A tyrosine on a β-strand marks the binding site of our target, a DUF177 domain-containing protein, offering its ring for packing and its backbone for hydrogen bonding. Nearby strands present arginines and small hydrophobic side chains, and a loop mixes aspartates with leucines.

The target sequence: MAQRTDSYDIGRLGLTSGEGRRVDLEVHVEPFEYGGSTYGVQPELVPLRLDISRTTGDGWALRMRFAAQVDGPCMRCLDPASPTFDVDSYEVHQPGAGDADLLSPYMGEELDVAGWARDALALALPAQIKCRPDCAGLCPKCGANLNEDPDHAHEAEPDPRWAKLSELKFD

The starting design, a 65-residue minibinder: DNPIYIPYIFEEDGKYYLNVFVIFEFKGKRYRAYIKIEEVEEGAPPELTEEIKKEALRKAKEILQ

Modelled complex:
Amino acid sequence: MAQRTDSYDIGRLGLTSGEGRRVDLEVHVEPFEYGGSTYGVQPELVPLRLDISRTTGDGWALRMRFAAQVDGPCMRCLDPASPTFDVDSYEVHQPGAGDADLLSPYMGEELDVAGWARDALALALPAQIKCRPDCAGLCPKCGANLNEDPDHAHEAEPDPRWAKLSELKFD
Amino acid sequence: DNPIYIPYIFEEDGKYYLNVFVIFEFKGKRYRAYIKIEEVEEGAPPELTEEIKKEALRKAKEILQ
């Protein structure tokens, strides 16, 4: 397994209220399950920018930015998909905010950078991971890849009245 | 309910900005928003005035629309 920076001790930065620091890290984002399939993340060590700001009252405002390639099957046509997603995620950790503490789940003894990065990537994903944005998918009758054969048709098609249901108005 | 405001400062493209994290309630649901307010000098404390609170909340509600 490659060497990685999974967590970061932001408390050792010595920041006072209003001060901030930008840190460039490399993190490993573990493979994840999405839509019934397992997806891997590239590169093995993802370059990640972490902006850290010390709030008033002993808290932190954090911003994490990175780009990652997600590798796995296209959810429409099952061909390999390797799209890249940009992540821009914010977290606030403020003990004593209002009536109760506002605590980030990623703040323990150290900031859980890898866990946050994984969750933030998952939230940035589309409903379906596709090989291309306009993937046509598979023919429901025979499983042919409609991206490769857009004029795909079967002989002696049934009455097309069901096909005209796509003209139904929404709203 | 009273909104929660947490001011903080982030740098973007060599400039420093006051931001406010806002938690507020609207029609029985709680919302969270990260609002950029204004450019400030490097080293400025993250101040929270009543006018900054009003602007942060106004902008946060615009996001809902």

Nothing here is measured in an experiment; structures and binding effects alike are computational predictions.

The binder's first strand supplies much of the starting interface. Its Ile9 hydrogen-bonds through the backbone to target Ser53, and its Phe10 lies among target Asp51, Ser53, Ala61, Leu62, Arg63 and that tyrosine, Tyr90. Binder Glu11 and Glu12 form salt bridges with target Arg22 and Arg63, respectively. On the binder's second strand, Phe21 covers target Val92 and Leu102, while on the third, Tyr34 meets target Tyr90. Each mutant is made from, and compared with, the best design so far, called the parent.

## Mutant 1

With p.Ile9Phe + p.Glu12Asn + p.Phe21Leu, the modelled interaction gets much weaker. The mutant cannot be placed reliably, so we reason from the parent. Neutral asparagine cannot keep the salt bridge to target Arg63, leucine offers target Val92 and Leu102 a different shape, and a ring at binder position 9 might disturb the backbone bond to target Ser53. The parent stays.

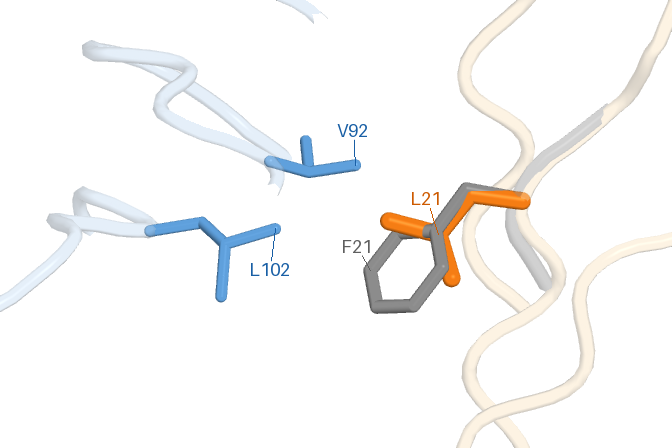
Binder p.Phe21Leu overlaid on the parent's pose, with the old side chain gray, the new one orange, and target Val92 and Leu102 blue. These views use one predicted model apiece and draw its polar contacts as dashes; the discussion ignores those that don't recur across predictions.

## Mutant 2

The combination p.Pro7Phe + p.Glu11Met + p.Arg32Lys is expected to hurt and is not kept. Binder Phe7 gains a backbone-to-backbone hydrogen bond with target Thr56, which binder Pro46 now also touches, while Lys32 gives up a marginal contact with target Leu102. Binder Met11 keeps the backbone bond to target Arg22 and rests against it, but cannot form the salt bridge. That lost charge pair plausibly outweighs the gains.

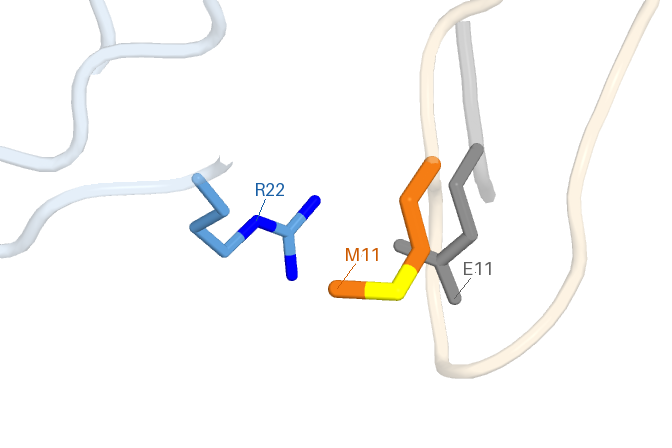
Binder p.Glu11Met beside target Arg22.

## Mutant 3

Together, p.Ile6Val + p.Lys29Glu + p.Pro45Tyr are predicted to strengthen binding. In a binder loop, Tyr45 reaches target Thr56, where proline had no lasting contact. The shorter Val6 keeps target Thr55 but leaves Val92 and Gln94, and binder position 29 stays off the interface. The target's acidic loop also becomes more involved: binder Arg30 pairs with its Asp99, Ile23 meets its Asp101, and Ile4 its Leu102. The wider footprint may explain the gain, though no single mutation can be credited. This becomes the parent.

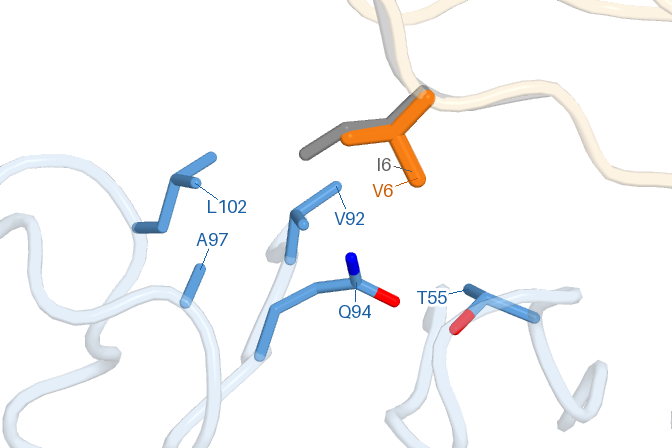
Binder p.Ile6Val with target Thr55, Val92, Gln94, Ala97 and Leu102.

## Mutant 4

By the model, p.Val6Phe + p.Tyr8His makes the design far less likely to bind. In the parent, these first-strand residues rest on target Thr55 and Ala61. Phenylalanine may crowd the former, and the smaller, more polar histidine may cover the latter poorly, but the mutant's placement is too uncertain to tell. Both are dropped.

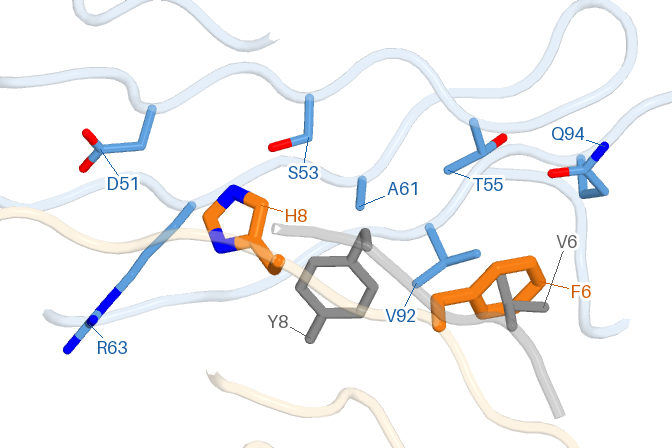
Binder p.Val6Phe + p.Tyr8His among target residues including Thr55, Ala61 and Val92.

## Mutant 5

The set p.Glu11Val + p.Phe21Met + p.Pro46Leu is computed to be highly unfavorable and is discarded. No dependable complex emerges. Valine removes a like-charge approach to target Asp51, but also the salt bridge to target Arg22. Methionine replaces a rigid ring over target Val92 and Leu102 with a flexible chain, and losing proline may loosen the binder loop beside target Gly18 and Thr56.

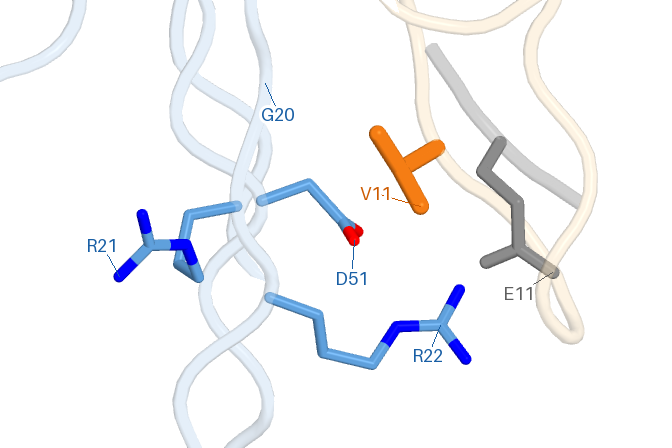
Binder p.Glu11Val with target Gly20, Arg21, Arg22 and Asp51.

## Mutant 6

Introducing p.Ile4Val + p.Tyr8Asp is predicted to weaken binding greatly, so the parent stands. The bound arrangement is uncertain. Valine trims the side chain touching target Leu102, while aspartate replaces the ring against target Ala61 with a charge. A carboxylate is costly to strip of water, and an alanine methyl offers nothing in return, which may account for the result.

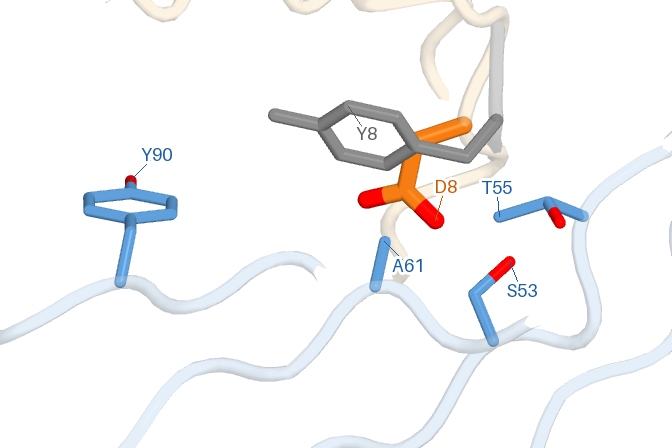
Binder p.Tyr8Asp overlaid on the parent's pose, with target Ser53, Thr55, Ala61 and Tyr90.

## Mutant 7

For p.Tyr8Phe + p.Phe21Lys + p.Arg32His, the modelled interaction gets far weaker. Binder Phe8 keeps target Ala61 and adds Tyr90, and binder His32 settles against target Asp101. However, Lys21 retains target Val92 without Leu102, and binder Tyr34 loses both its hydrogen bond to the target Tyr90 backbone and its contact with Glu91. A charge on this hydrophobic patch may unsettle the neighboring strand. Notice that a mutant can lose contacts at residues it leaves unchanged. We keep the parent.

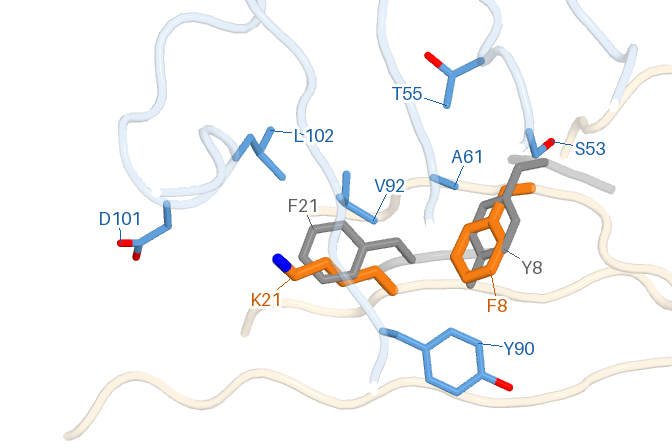
Binder p.Tyr8Phe + p.Phe21Lys with target residues including Ala61, Tyr90, Val92 and Leu102.

## Mutant 8

Combining p.Ile4Trp + p.Ile9Leu + p.Tyr34Asn is expected to hurt badly, and none is retained. The parent's Tyr34 lies along target Tyr90, Glu91 and Val92 while bonding to the Tyr90 backbone, and asparagine is probably too short to do both jobs. Tryptophan adds bulk near target Leu102, and leucine favors a strand less than isoleucine does, which could matter opposite target Ser53. Without a trustworthy complex, these remain inferences.

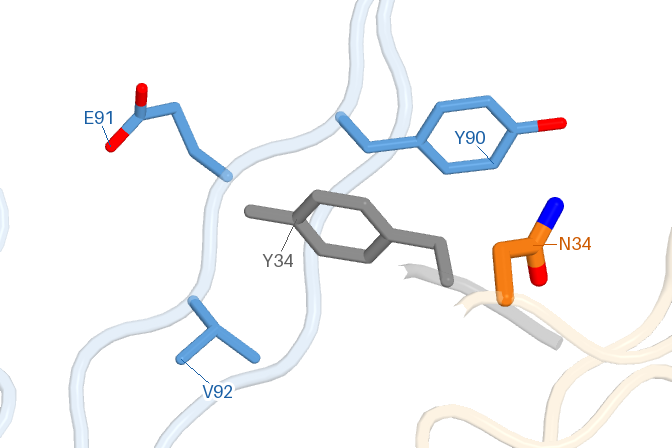
Binder p.Tyr34Asn beside target Tyr90, Glu91 and Val92.

## Mutant 9

A design carrying p.Phe10Ile + p.Glu11Asp + p.Arg30Val is much less likely to bind, by the model. Its position on the target is unresolved. Isoleucine probably cannot fill the ring's broad seat around target Ser53, Arg63 and Tyr90. Aspartate keeps the charge but shortens the reach toward target Arg22, and valine cannot form the parent's salt bridges to target Asp99 and Asp101. The parent is unchanged.

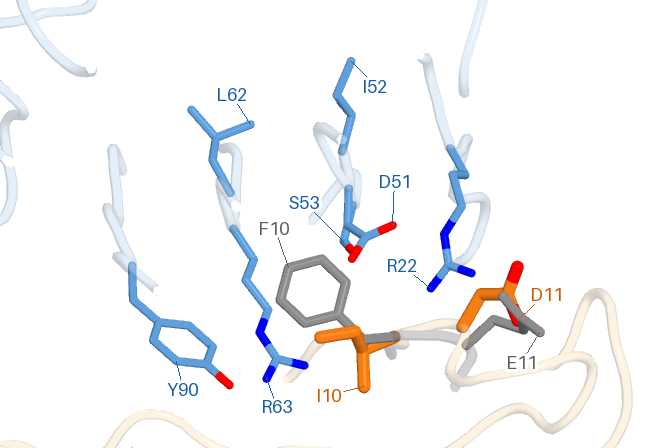
Binder p.Phe10Ile + p.Glu11Asp with target residues including Arg22, Ser53, Arg63 and Tyr90.

## Mutant 10

The mutations p.Ile4Gln + p.Phe21Leu + p.Ile23Met are computed to be strongly unfavorable and are set aside. Each replaced residue touches target Leu102 in the parent. Making one polar while reshaping the others may disrupt this hydrophobic cluster without supplying a substitute, although there is no reliable structure to check.

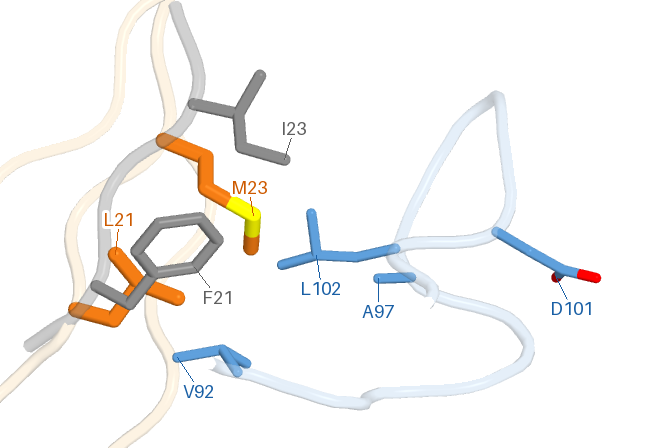
Binder p.Phe21Leu + p.Ile23Met with target Val92, Ala97, Asp101 and Leu102.

## Mutant 11

With p.Pro7Ala + p.Ile23Ser, the modelled interaction gets stronger. Alanine, like proline, only grazes target Thr55 and Thr56. Serine gives up the packing against target Asp101 and just brushes Leu102, and binder Arg30 loses its salt bridges to the acidic loop. In exchange, binder Ile4 gains target Ala97 and binder Val6 gains target Val92. These contacts do not clearly explain the improvement, though removing proline restores a backbone NH and may make the first strand more regular. Both mutations enter the parent.

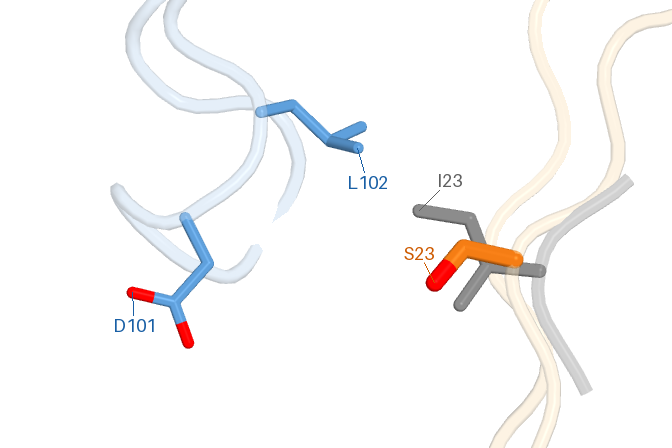
Binder p.Ile23Ser beside target Asp101 and Leu102.

## Mutant 12

The pair p.Glu12Lys + p.Phe21Tyr is predicted to weaken binding sharply and is not adopted. The model finds no convincing placement. Lysine puts a positive charge where glutamate paired with target Arg63, presumably turning attraction into repulsion. Tyrosine brings a hydroxyl toward target Val92 and Leu102, whose side chains cannot hydrogen-bond.

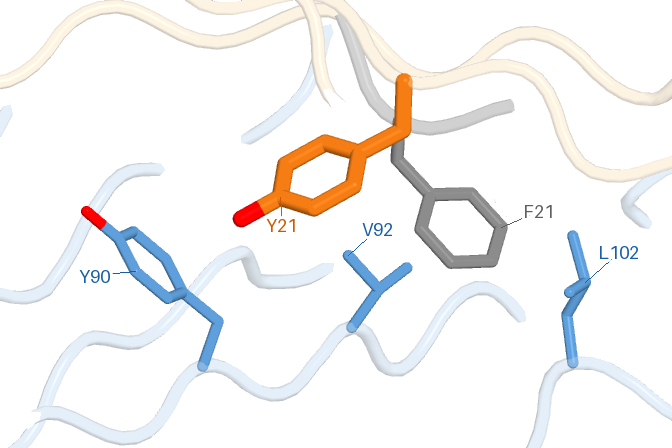
Binder p.Phe21Tyr overlaid on the parent's pose, with target Tyr90, Val92 and Leu102.

## Mutant 13

By the model, p.Ile9Asp + p.Pro46Phe leaves the design far less likely to bind. Its new contacts cannot be assigned. The parent's Ile9 bonds to target Ser53 through the backbone, yet the side chain can still matter, since aspartate is a poor strand former. Phenylalanine may also fit badly where proline meets target Gly18 and Thr56. Neither is carried forward.

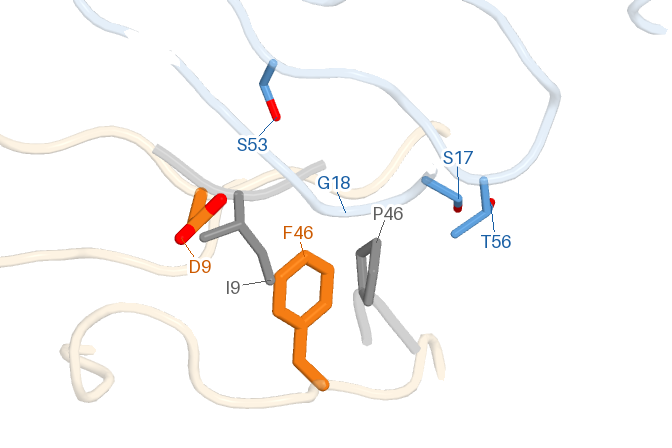
Binder p.Ile9Asp + p.Pro46Phe with target Ser17, Gly18, Ser53 and Thr56.

## Mutant 14

Making p.Glu12Lys + p.Phe21Val is expected to hurt severely, and the parent remains. Again the complex is ill defined. Valine has less reach toward target Val92 and Leu102, and the charge reversal facing target Arg63 recurs from mutant 12. Suspicion falls on the shared lysine, but it is never tested alone.

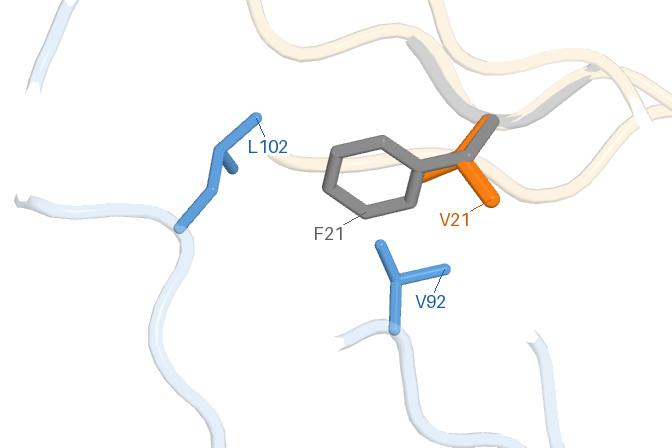
Binder p.Phe21Val overlaid on the parent's pose, with target Val92 and Leu102.

## Mutant 15

The combination p.Ile4Val + p.Glu11Gln is computed to be unfavorable and is not kept. Valine preserves the contacts with target Ala97 and Leu102. Glutamine, nearly glutamate's shape but neutral, keeps the backbone bond to target Arg22 and loses the salt bridge. As in mutant 2, the missing charge is the likeliest cause.

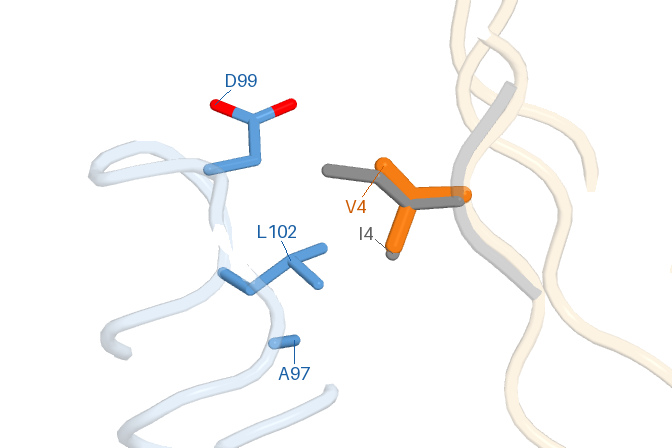
Binder p.Ile4Val with target Ala97, Asp99 and Leu102.

## Mutant 16

Together, p.Ile4Ser + p.Phe21Ala + p.Arg32Lys are expected to help. Binder Ser4 trades hydrophobic contact with target Ala97 and Leu102 for a hydrogen bond to Asp99. Binder Ala21 keeps target Val92 but releases Leu102, and Lys32 bonds to the target Asp101 backbone, whereas arginine only skimmed Leu102. Elsewhere, binder Ser23 now hydrogen-bonds to target Asp99 and Asp101, and binder Tyr8 gains target Ser53.

Smaller side chains may let the acidic loop settle against the binder's hydroxyl groups. Every earlier replacement of Phe21 is larger than alanine and comes with different partners, so size, context or both could explain the contrast. All three mutations are kept.

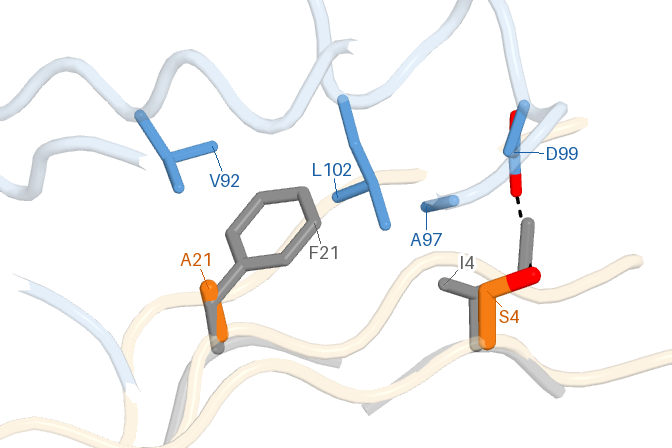
Binder p.Ile4Ser + p.Phe21Ala with target Val92, Ala97, Asp99 and Leu102.

## What this target wants

Mutant 16, which inherits the mutations of mutants 3 and 11, is the best design overall. Its interface is confidently modelled, and it is predicted to be far more likely to bind than the starting design.

Its sequence: DNPSYVAYIFEEDGKYYLNVAVSFEFKGERYKAYIKIEEVEEGAYPELTEEIKKEALRKAKEILQ

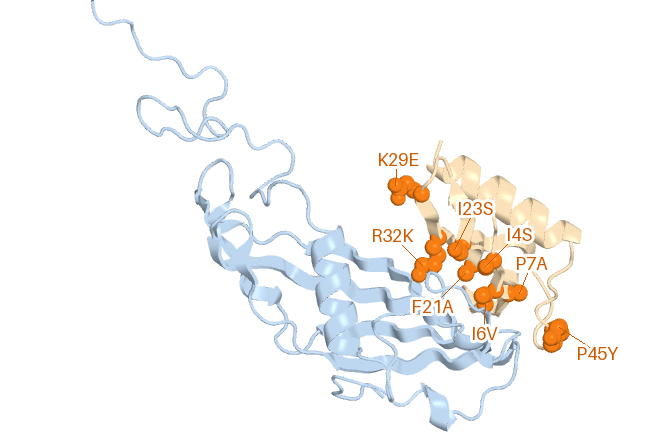
The whole final complex, with the target pale blue, the binder pale orange, and side chains that differ from the start as orange spheres.

The predictions favor a first binder strand with compact Val6 against target Thr55 and Val92, aromatic Tyr8 and Phe10 around target Ala61, and strand-forming Ile9 opposite target Ser53. They favor glutamates at binder positions 11 and 12 for target Arg22 and Arg63, and binder Tyr34 for the target Tyr90 backbone. In the binder loop, Tyr45 and Pro46 cover target Thr56.

Toward target Asp99 and Asp101, the preferred binder surface is polar and positive: Ser4, Ser23, Arg30 and Lys32, accompanied by a small Ala21 over target Val92.

The predictions argue against neutralizing or reversing the binder's interface glutamates, placing charges against target Ala61 or Val92, and removing the rings at binder positions 8, 10 and 34. Because every mutant changes several residues, these preferences are best supported as combinations.